Shaping a nanobody against an LLM class flavin-dependent oxidoreductase

The target is an LLM class flavin-dependent oxidoreductase from Actinomycetes, possibly just one domain of it.

Target sequence: MRAAWRDAGREGEPRFAALNHFSLGDTEEQSRAYLLDYYEPMGREVAEMIAGGAHRSAQAIKEVIAGFAEIGVDELVLDPTVSDPAQVGLLAEVAL

Starting nanobody, numbered sequentially along the chain: EVQLVESGGGLVQAGGSLRLSCVASGIIIGLHLMAWYRQPPGNERDWVATIDDERAPYADSVKGRFTVSRDNAKNTLYLQMNSLEPEDTATYYCWDLNTDIWGQGTLVTVSS

This is the structural model for those sequences.
Amino acid sequence: MRAAWRDAGREGEPRFAALNHFSLGDTEEQSRAYLLDYYEPMGREVAEMIAGGAHRSAQAIKEVIAGFAEIGVDELVLDPTVSDPAQVGLLAEVAL
Amino acid sequence: EVQLVESGGGLVQAGGSLRLSCVASGIIIGLHLMAWYRQPPGNERDWVATIDDERAPYADSVKGRFTVSRDNAKNTLYLQMNSLEPEDTATYYCWDLNTDIWGQGTLVTVSS
Repeated sequence: MRAAWRDAGREGEPRFAALNHFSLGDTEEQSRAYLLDYYEPMGREVAEMIAGGAHRSAQAIKEVIAGFAEIGVDELVLDPTVSDPAQVGLLAEVAL
Repeated sequence: EVQLVESGGGLVQAGGSLRLSCVASGIIIGLHLMAWYRQPPGNERDWVATIDDERAPYADSVKGRFTVSRDNAKNTLYLQMNSLEPEDTATYYCWDLNTDIWGQGTLVTVSS
């Protein structure tokens, strides 16, 4: 699922987007396994840092949204790292 | 449009130093995990160093000699390379996690 923040500027200009991984609830083990596997081609150390950097709480997600808004990022993409569709609802509760 | 442009490569004698720069446009590097990789001639691309807002780990082969850093005001990622050895000869690339974009690379040649 994606949460987006749009620049009110001119249409058709290049957009600045940031991708951030997340998982909420009791999903850390599943999410970590997914990220380590997905990023394995980049090397174990890089994959470990990516897995450790995923946002795991409502507070972390609120902080990243606020941080990107403050510095003028055009779009923030929050990427769920488990396949459970309930993640969309959990994210919506944080973003409201 | 997102671009990463490496510079600072060149020919240097063994034991010398170089500082590589990776200037980003279309992204804000202070919020991204970024990494340096290198591709020695005729070989695959190898991980060198990574940086995020908390840590900066290094490959064993460069640990203690290379330092990754960034200057958010200039939107630039750096790699300080000291005590260079001929086996450090490679094209060096920066990489951004969030966009999965690579720079064009900058060639470092270390001669004896």

All the structures and binding effects described here are computed, not measured.

What does I28M do in the nanobody's CDR1 loop? The calculation rates this mutant level with the starting design, which remains the parent. Ile28 rests against the target's Phe16 and Ile71, whereas methionine reaches only Ile71. Another hydrophobic side chain appears to serve about as well here, even without the Phe16 contact.

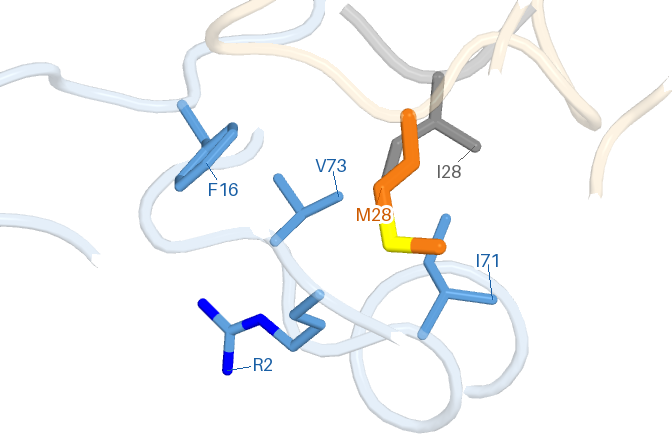
I28M near target Phe16, Ile71 and Val73, with the old side chain in gray, the new one in orange and target residues in blue. These views use one predicted model apiece and draw its polar contacts as dashes; the description keeps to bonds found in a majority of the models.

How does R55F fare in CDR2? It is disfavored by the calculation. Arg55 lies against Met49 on a target helix, and with phenylalanine there, the complex can no longer be modelled reliably. A rigid ring may be a poor stand-in for arginine's long, flexible, charged side chain.

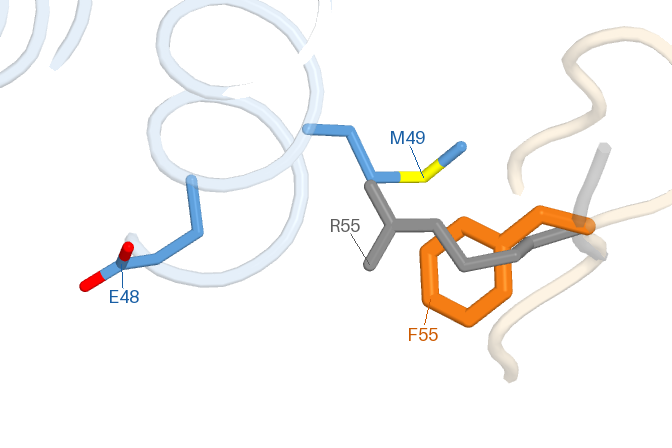
R55F laid onto the parent's pose, beside target Glu48 and Met49.

And R55M, at the same position? This mutant is also disfavored, again without a trustworthy binding mode. Methionine is flexible and could in principle lie against the target's Met49 as arginine does. Since both replacements remove the positive charge, arginine's polar tip may matter, though the contacts do not show how.

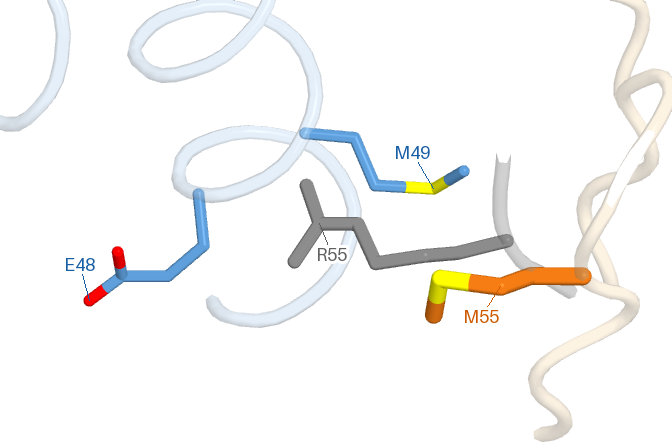
R55M with target Glu48 and Met49.

What about I28L+N98F, which changes both CDR1 and CDR3? The calculation has no real preference, so the parent stays. Leu28 keeps the target's Phe16, gives up Ile71 and forms a backbone-to-backbone hydrogen bond with Arg15. Phe98 loses the hydrogen bond that Asn98 makes to the backbone of the target's Leu19, but its ring covers both Ala18 and Leu19 on that strand. The gains and losses may simply cancel.

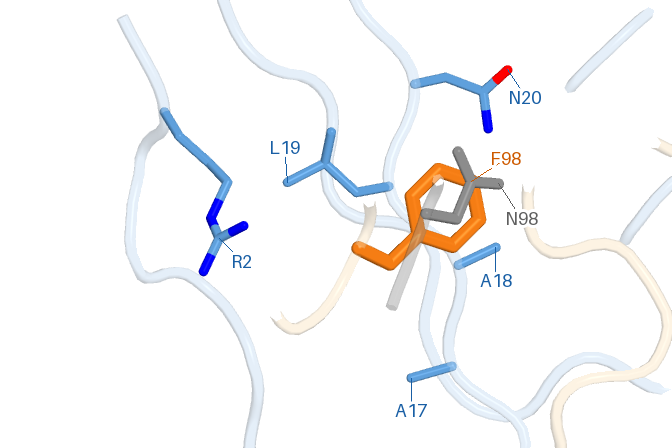
N98F beside target Ala17, Ala18, Leu19 and Asn20.

What happens with I51S+L97R? The pair is disfavored by the calculation. In the parent, Ile51 in CDR2 only grazes the target's Met49, while Leu97 in CDR3 sits against Tyr39 and Ile50. The mutant has no reliable pose. Putting a charge into that hydrophobic site is a plausible cause, but serine could also unsettle CDR2.

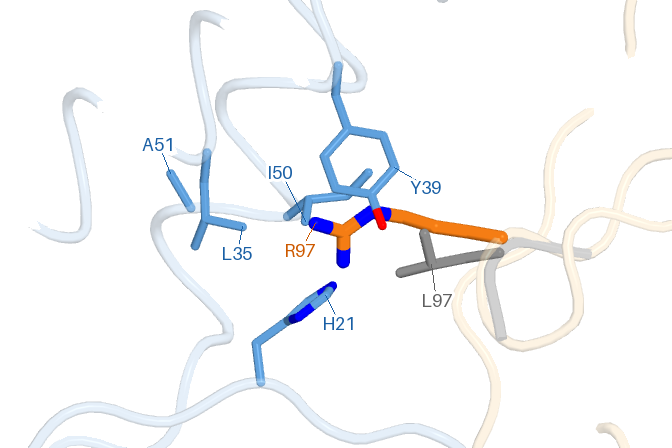
L97R laid onto the parent's pose, near target His21, Tyr39 and Ile50.

How does the calculation treat W95R in CDR3? It disfavors the substitution. Trp95 leans on the target's Met42, as do the nanobody's framework residues Tyr37 and Trp102, and with arginine no dependable complex emerges. A charged chain probably cannot replace a broad ring in this aromatic cluster.

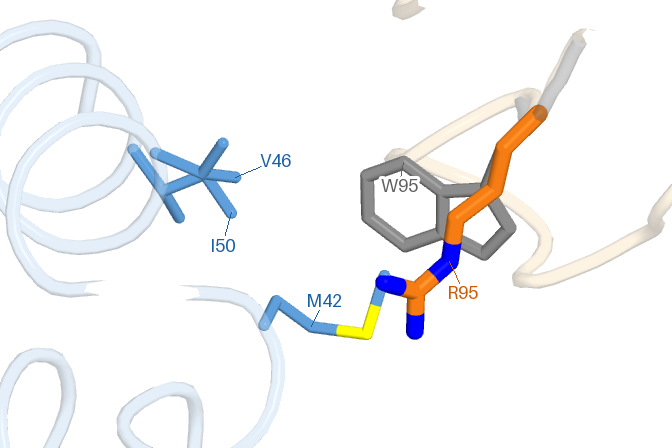
W95R laid onto the parent's pose, with target Met42, Val46 and Ile50.

What comes of G26E+N98Y? This mutant is favored by the calculation and becomes the parent. Gly26 in CDR1 brushes the target's Phe16, while Glu26 has no lasting contact. Tyr98 trades asparagine's hydrogen bond for packing along the target's Ala17, Ala18 and Leu19, whose nonpolar side chains can accommodate a ring. The pose shifts, and the nanobody's Trp95 also reaches Tyr39. Neither substitution can be credited alone.

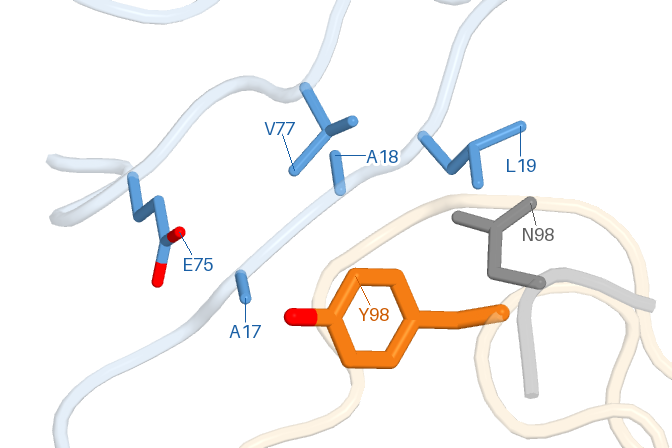
N98Y near target Ala17, Ala18 and Leu19, with the old binder laid onto the new pose.

Where does I28P+L97F stand against this parent? It comes out about even in the calculation and is not kept. Ile28, by now lying on the target's Arg15 and Phe16, gives way to a proline that touches Ile71. Phe97 retains leucine's current partners, His21, Tyr39 and Ile50, and adds Leu19. As the pose moves, the nanobody's Trp95 exchanges Tyr39 for Val46. Its Tyr98 stops packing against Ala17 and Leu19, but gains Asn20 and a backbone hydrogen bond with Leu19.

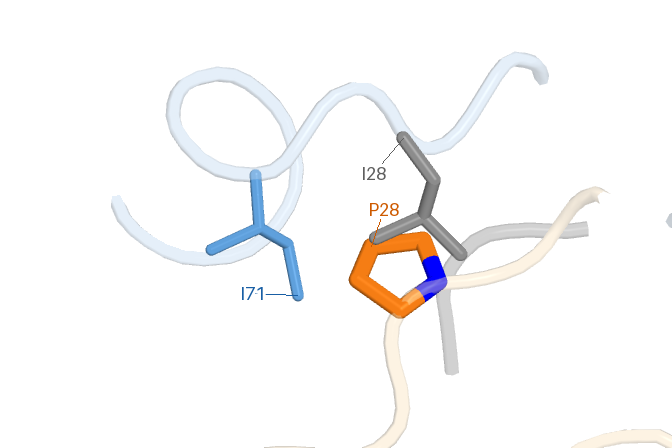
I28P near target Ile71, with the old binder laid onto the new pose.

What does H32W+L97F do? The calculation favors it, and both substitutions carry forward. In CDR1, His32 only skims the target's Ala17 and Ala18, whereas Trp32 settles against Gly53. Phe97 again adds Leu19 to His21, Tyr39 and Ile50. The pose shifts, with much the same rearrangement of the nanobody's Trp95 and Tyr98, including the backbone bond to Leu19, and its framework Val2 now meets Phe16. Since the previous mutant also carried Phe97, the choice of CDR1 substitution seems to make the difference.

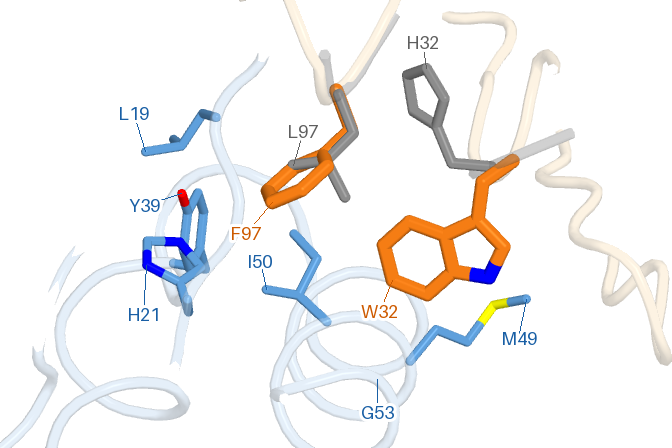
L97F and H32W with target Leu19, His21, Tyr39, Ile50 and Gly53, the old binder laid onto the new pose.

What is the effect of F97I? It is strongly disfavored by the calculation. Phenylalanine spans the target's strand residues Leu19 and His21 and its helical residues Tyr39 and Ile50, but isoleucine holds only Ile50. The nanobody's Trp95 also loses Val46, and its Tyr98 loses Ala18, which Thr99 picks up. Hydrophobicity alone is apparently not enough, and the site seems to reward the ring's reach and flat shape.

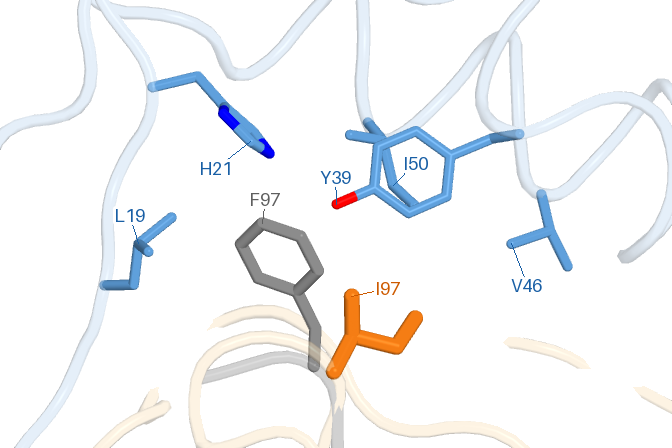
F97I among target Leu19, His21, Tyr39, Val46 and Ile50.

How about I28Y+D52F? The calculation strongly disfavors this combination. In the parent, Ile28 is only just within reach of the target's Ile71 and Val73, and Asp52 in CDR2 lies against Met49. With both turned into aromatics, no credible pose is found. Either ring might crowd the interface, and the two effects cannot be separated.

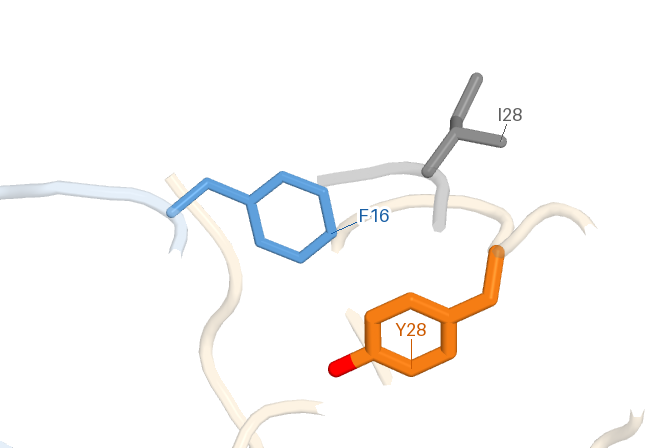
I28Y beside target Phe16.

What follows from I29L+F97G? This mutant, too, is heavily disfavored. Ile29 in CDR1 rests on the target's Phe16, but Leu29 finds no steady partner. Glycine strips away the ring at position 97, leaving only a faint contact with Tyr39. The pose shifts and the nanobody's Val2 leaves Phe16, while its Tyr98 packs against Leu19 but loses both the backbone bond there and a contact with Phe68. Emptying the site at 97 fits the F97I result, although I29L may contribute.

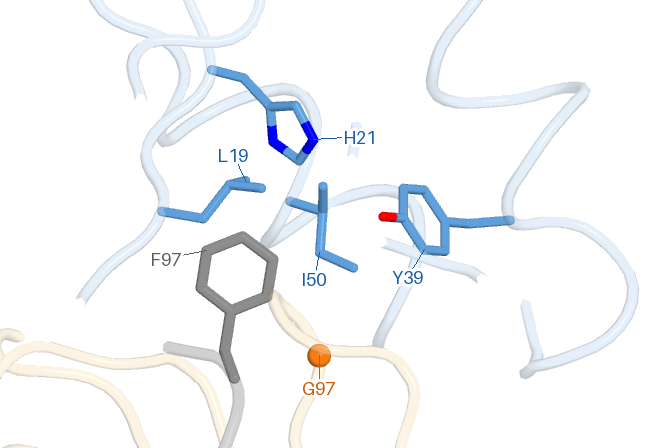
F97G with target Leu19, His21, Tyr39 and Ile50.

What does the reversion Y98N do? The calculation is indifferent, and the parent keeps its tyrosine. Both residues touch the target's Ala18 and make the backbone-to-backbone bond with Leu19. Asparagine gives up Phe68 but adds another hydrogen bond to the Leu19 backbone, and the nanobody's Trp32 gains Ile50. In this background, a ring and a small hydrogen-bonding side chain look interchangeable, which cautions against crediting tyrosine for the earlier gain.

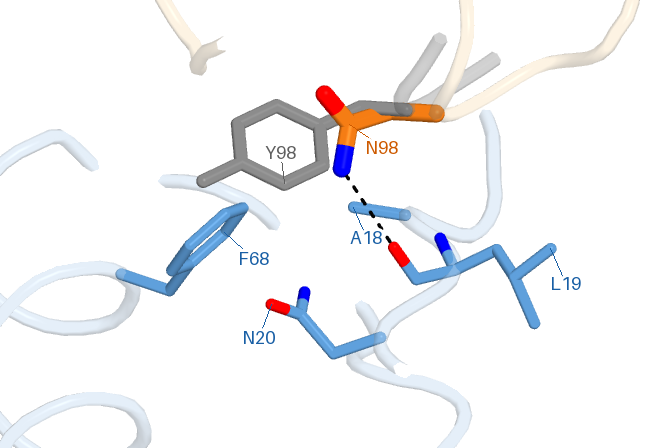
Y98N near target Ala18, Leu19, Asn20 and Phe68.

What if the CDR3 aromatics trade places, in W95F+F97W? The swap is strongly disfavored by the calculation. The parent's Trp95 covers the target's Met42 and Val46, and its Phe97 sits among Leu19, His21, Tyr39 and Ile50. The mutant cannot be placed with confidence. Phenylalanine may be too small for the first site, tryptophan too large for the second, or both.

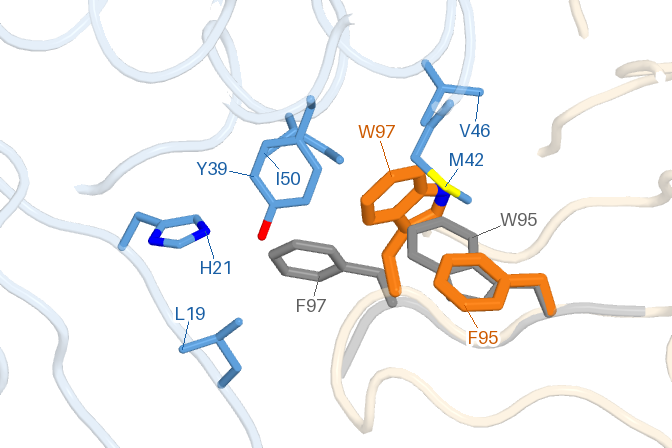
W95F and F97W laid onto the parent's pose, with target Leu19, His21, Tyr39, Met42, Val46 and Ile50.

How does I28P fare on its own? It is strongly favored by the calculation and joins the parent. Where Ile28 merely brushes the target's Ile71 and Val73, proline nestles against both and against Phe16. The nanobody's Trp32 also gains Phe68, Ile71 and Val73. Proline restricts the backbone and may hold CDR1 in a shape that presents the tryptophan to this hydrophobic patch. That would explain why I28P+L97F changed little while position 32 was still histidine.

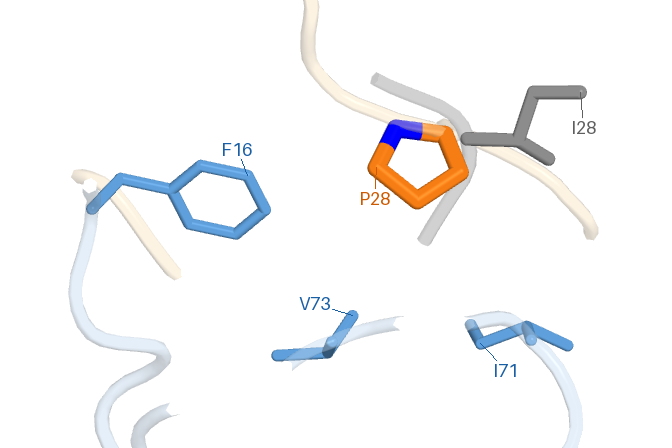
I28P with target Phe16, Ile71 and Val73.

And what of L33I+T99S? The calculation disfavors it by a wide margin, so the parent stands. Ile33 in CDR1 keeps leucine's contact with the target's Met49 and adds Ile50, while Ser99 in CDR3 stays on Phe16 as threonine does. The only contact lost is between the nanobody's Trp32 and Val73. These small changes do not account for so large a drop.

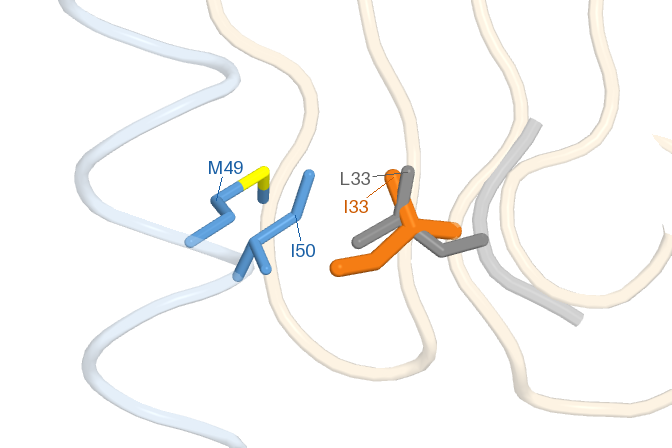
L33I beside target Met49 and Ile50.

The best design overall is therefore G26E+I28P+H32W+L97F+N98Y. The calculation strongly favors it over the starting nanobody and models its interface with confidence.

Final sequence: EVQLVESGGGLVQAGGSLRLSCVASEIPIGLWLMAWYRQPPGNERDWVATIDDERAPYADSVKGRFTVSRDNAKNTLYLQMNSLEPEDTATYYCWDFYTDIWGQGTLVTVSS

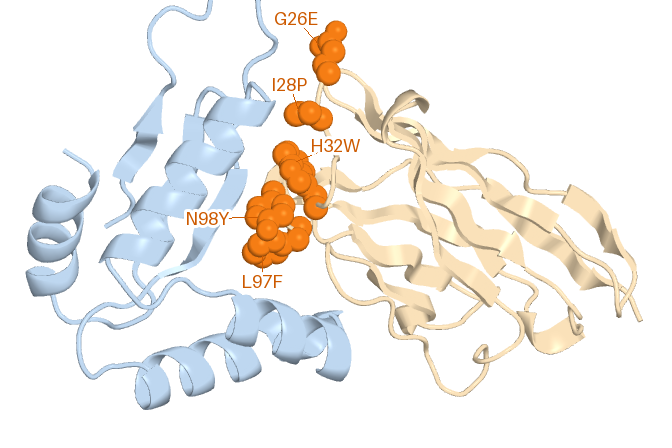
The whole final complex, with the target in pale blue, the binder in pale orange and side chains that differ from the start as orange spheres.

What does this target want from a binder? The predictions favor closely fitted, mostly hydrophobic side chains. The target's Phe16, Phe68, Ile71 and Val73 form a patch best served by a compact proline at nanobody position 28 together with tryptophan at 32, while Val2, Ile27 and Thr99 help surround Phe16. The site between the target's Leu19, His21, Tyr39 and Ile50 prefers phenylalanine at 97. Next door, position 98 hydrogen bonds to Leu19 through its backbone and accepts either tyrosine or asparagine.

Along the target's helix, the predictions favor keeping the nanobody's Trp95 over Met42 and Val46, supported by framework Tyr37, Trp47 and Trp102, with Tyr37 hydrogen bonding to the Met42 backbone. The target's Met49 is cradled by Leu33, Thr50, Asp52, Arg55 and Pro57, so polar residues have a place too. The calculation argues against shrinking position 97, putting arginine at 95, or replacing Arg55 with a hydrophobic residue. On the evidence of paired substitutions only, it also discourages a charge at 97, aromatics at 28 and 52, swapping the rings at 95 and 97, and even conservative changes at 33 and 99.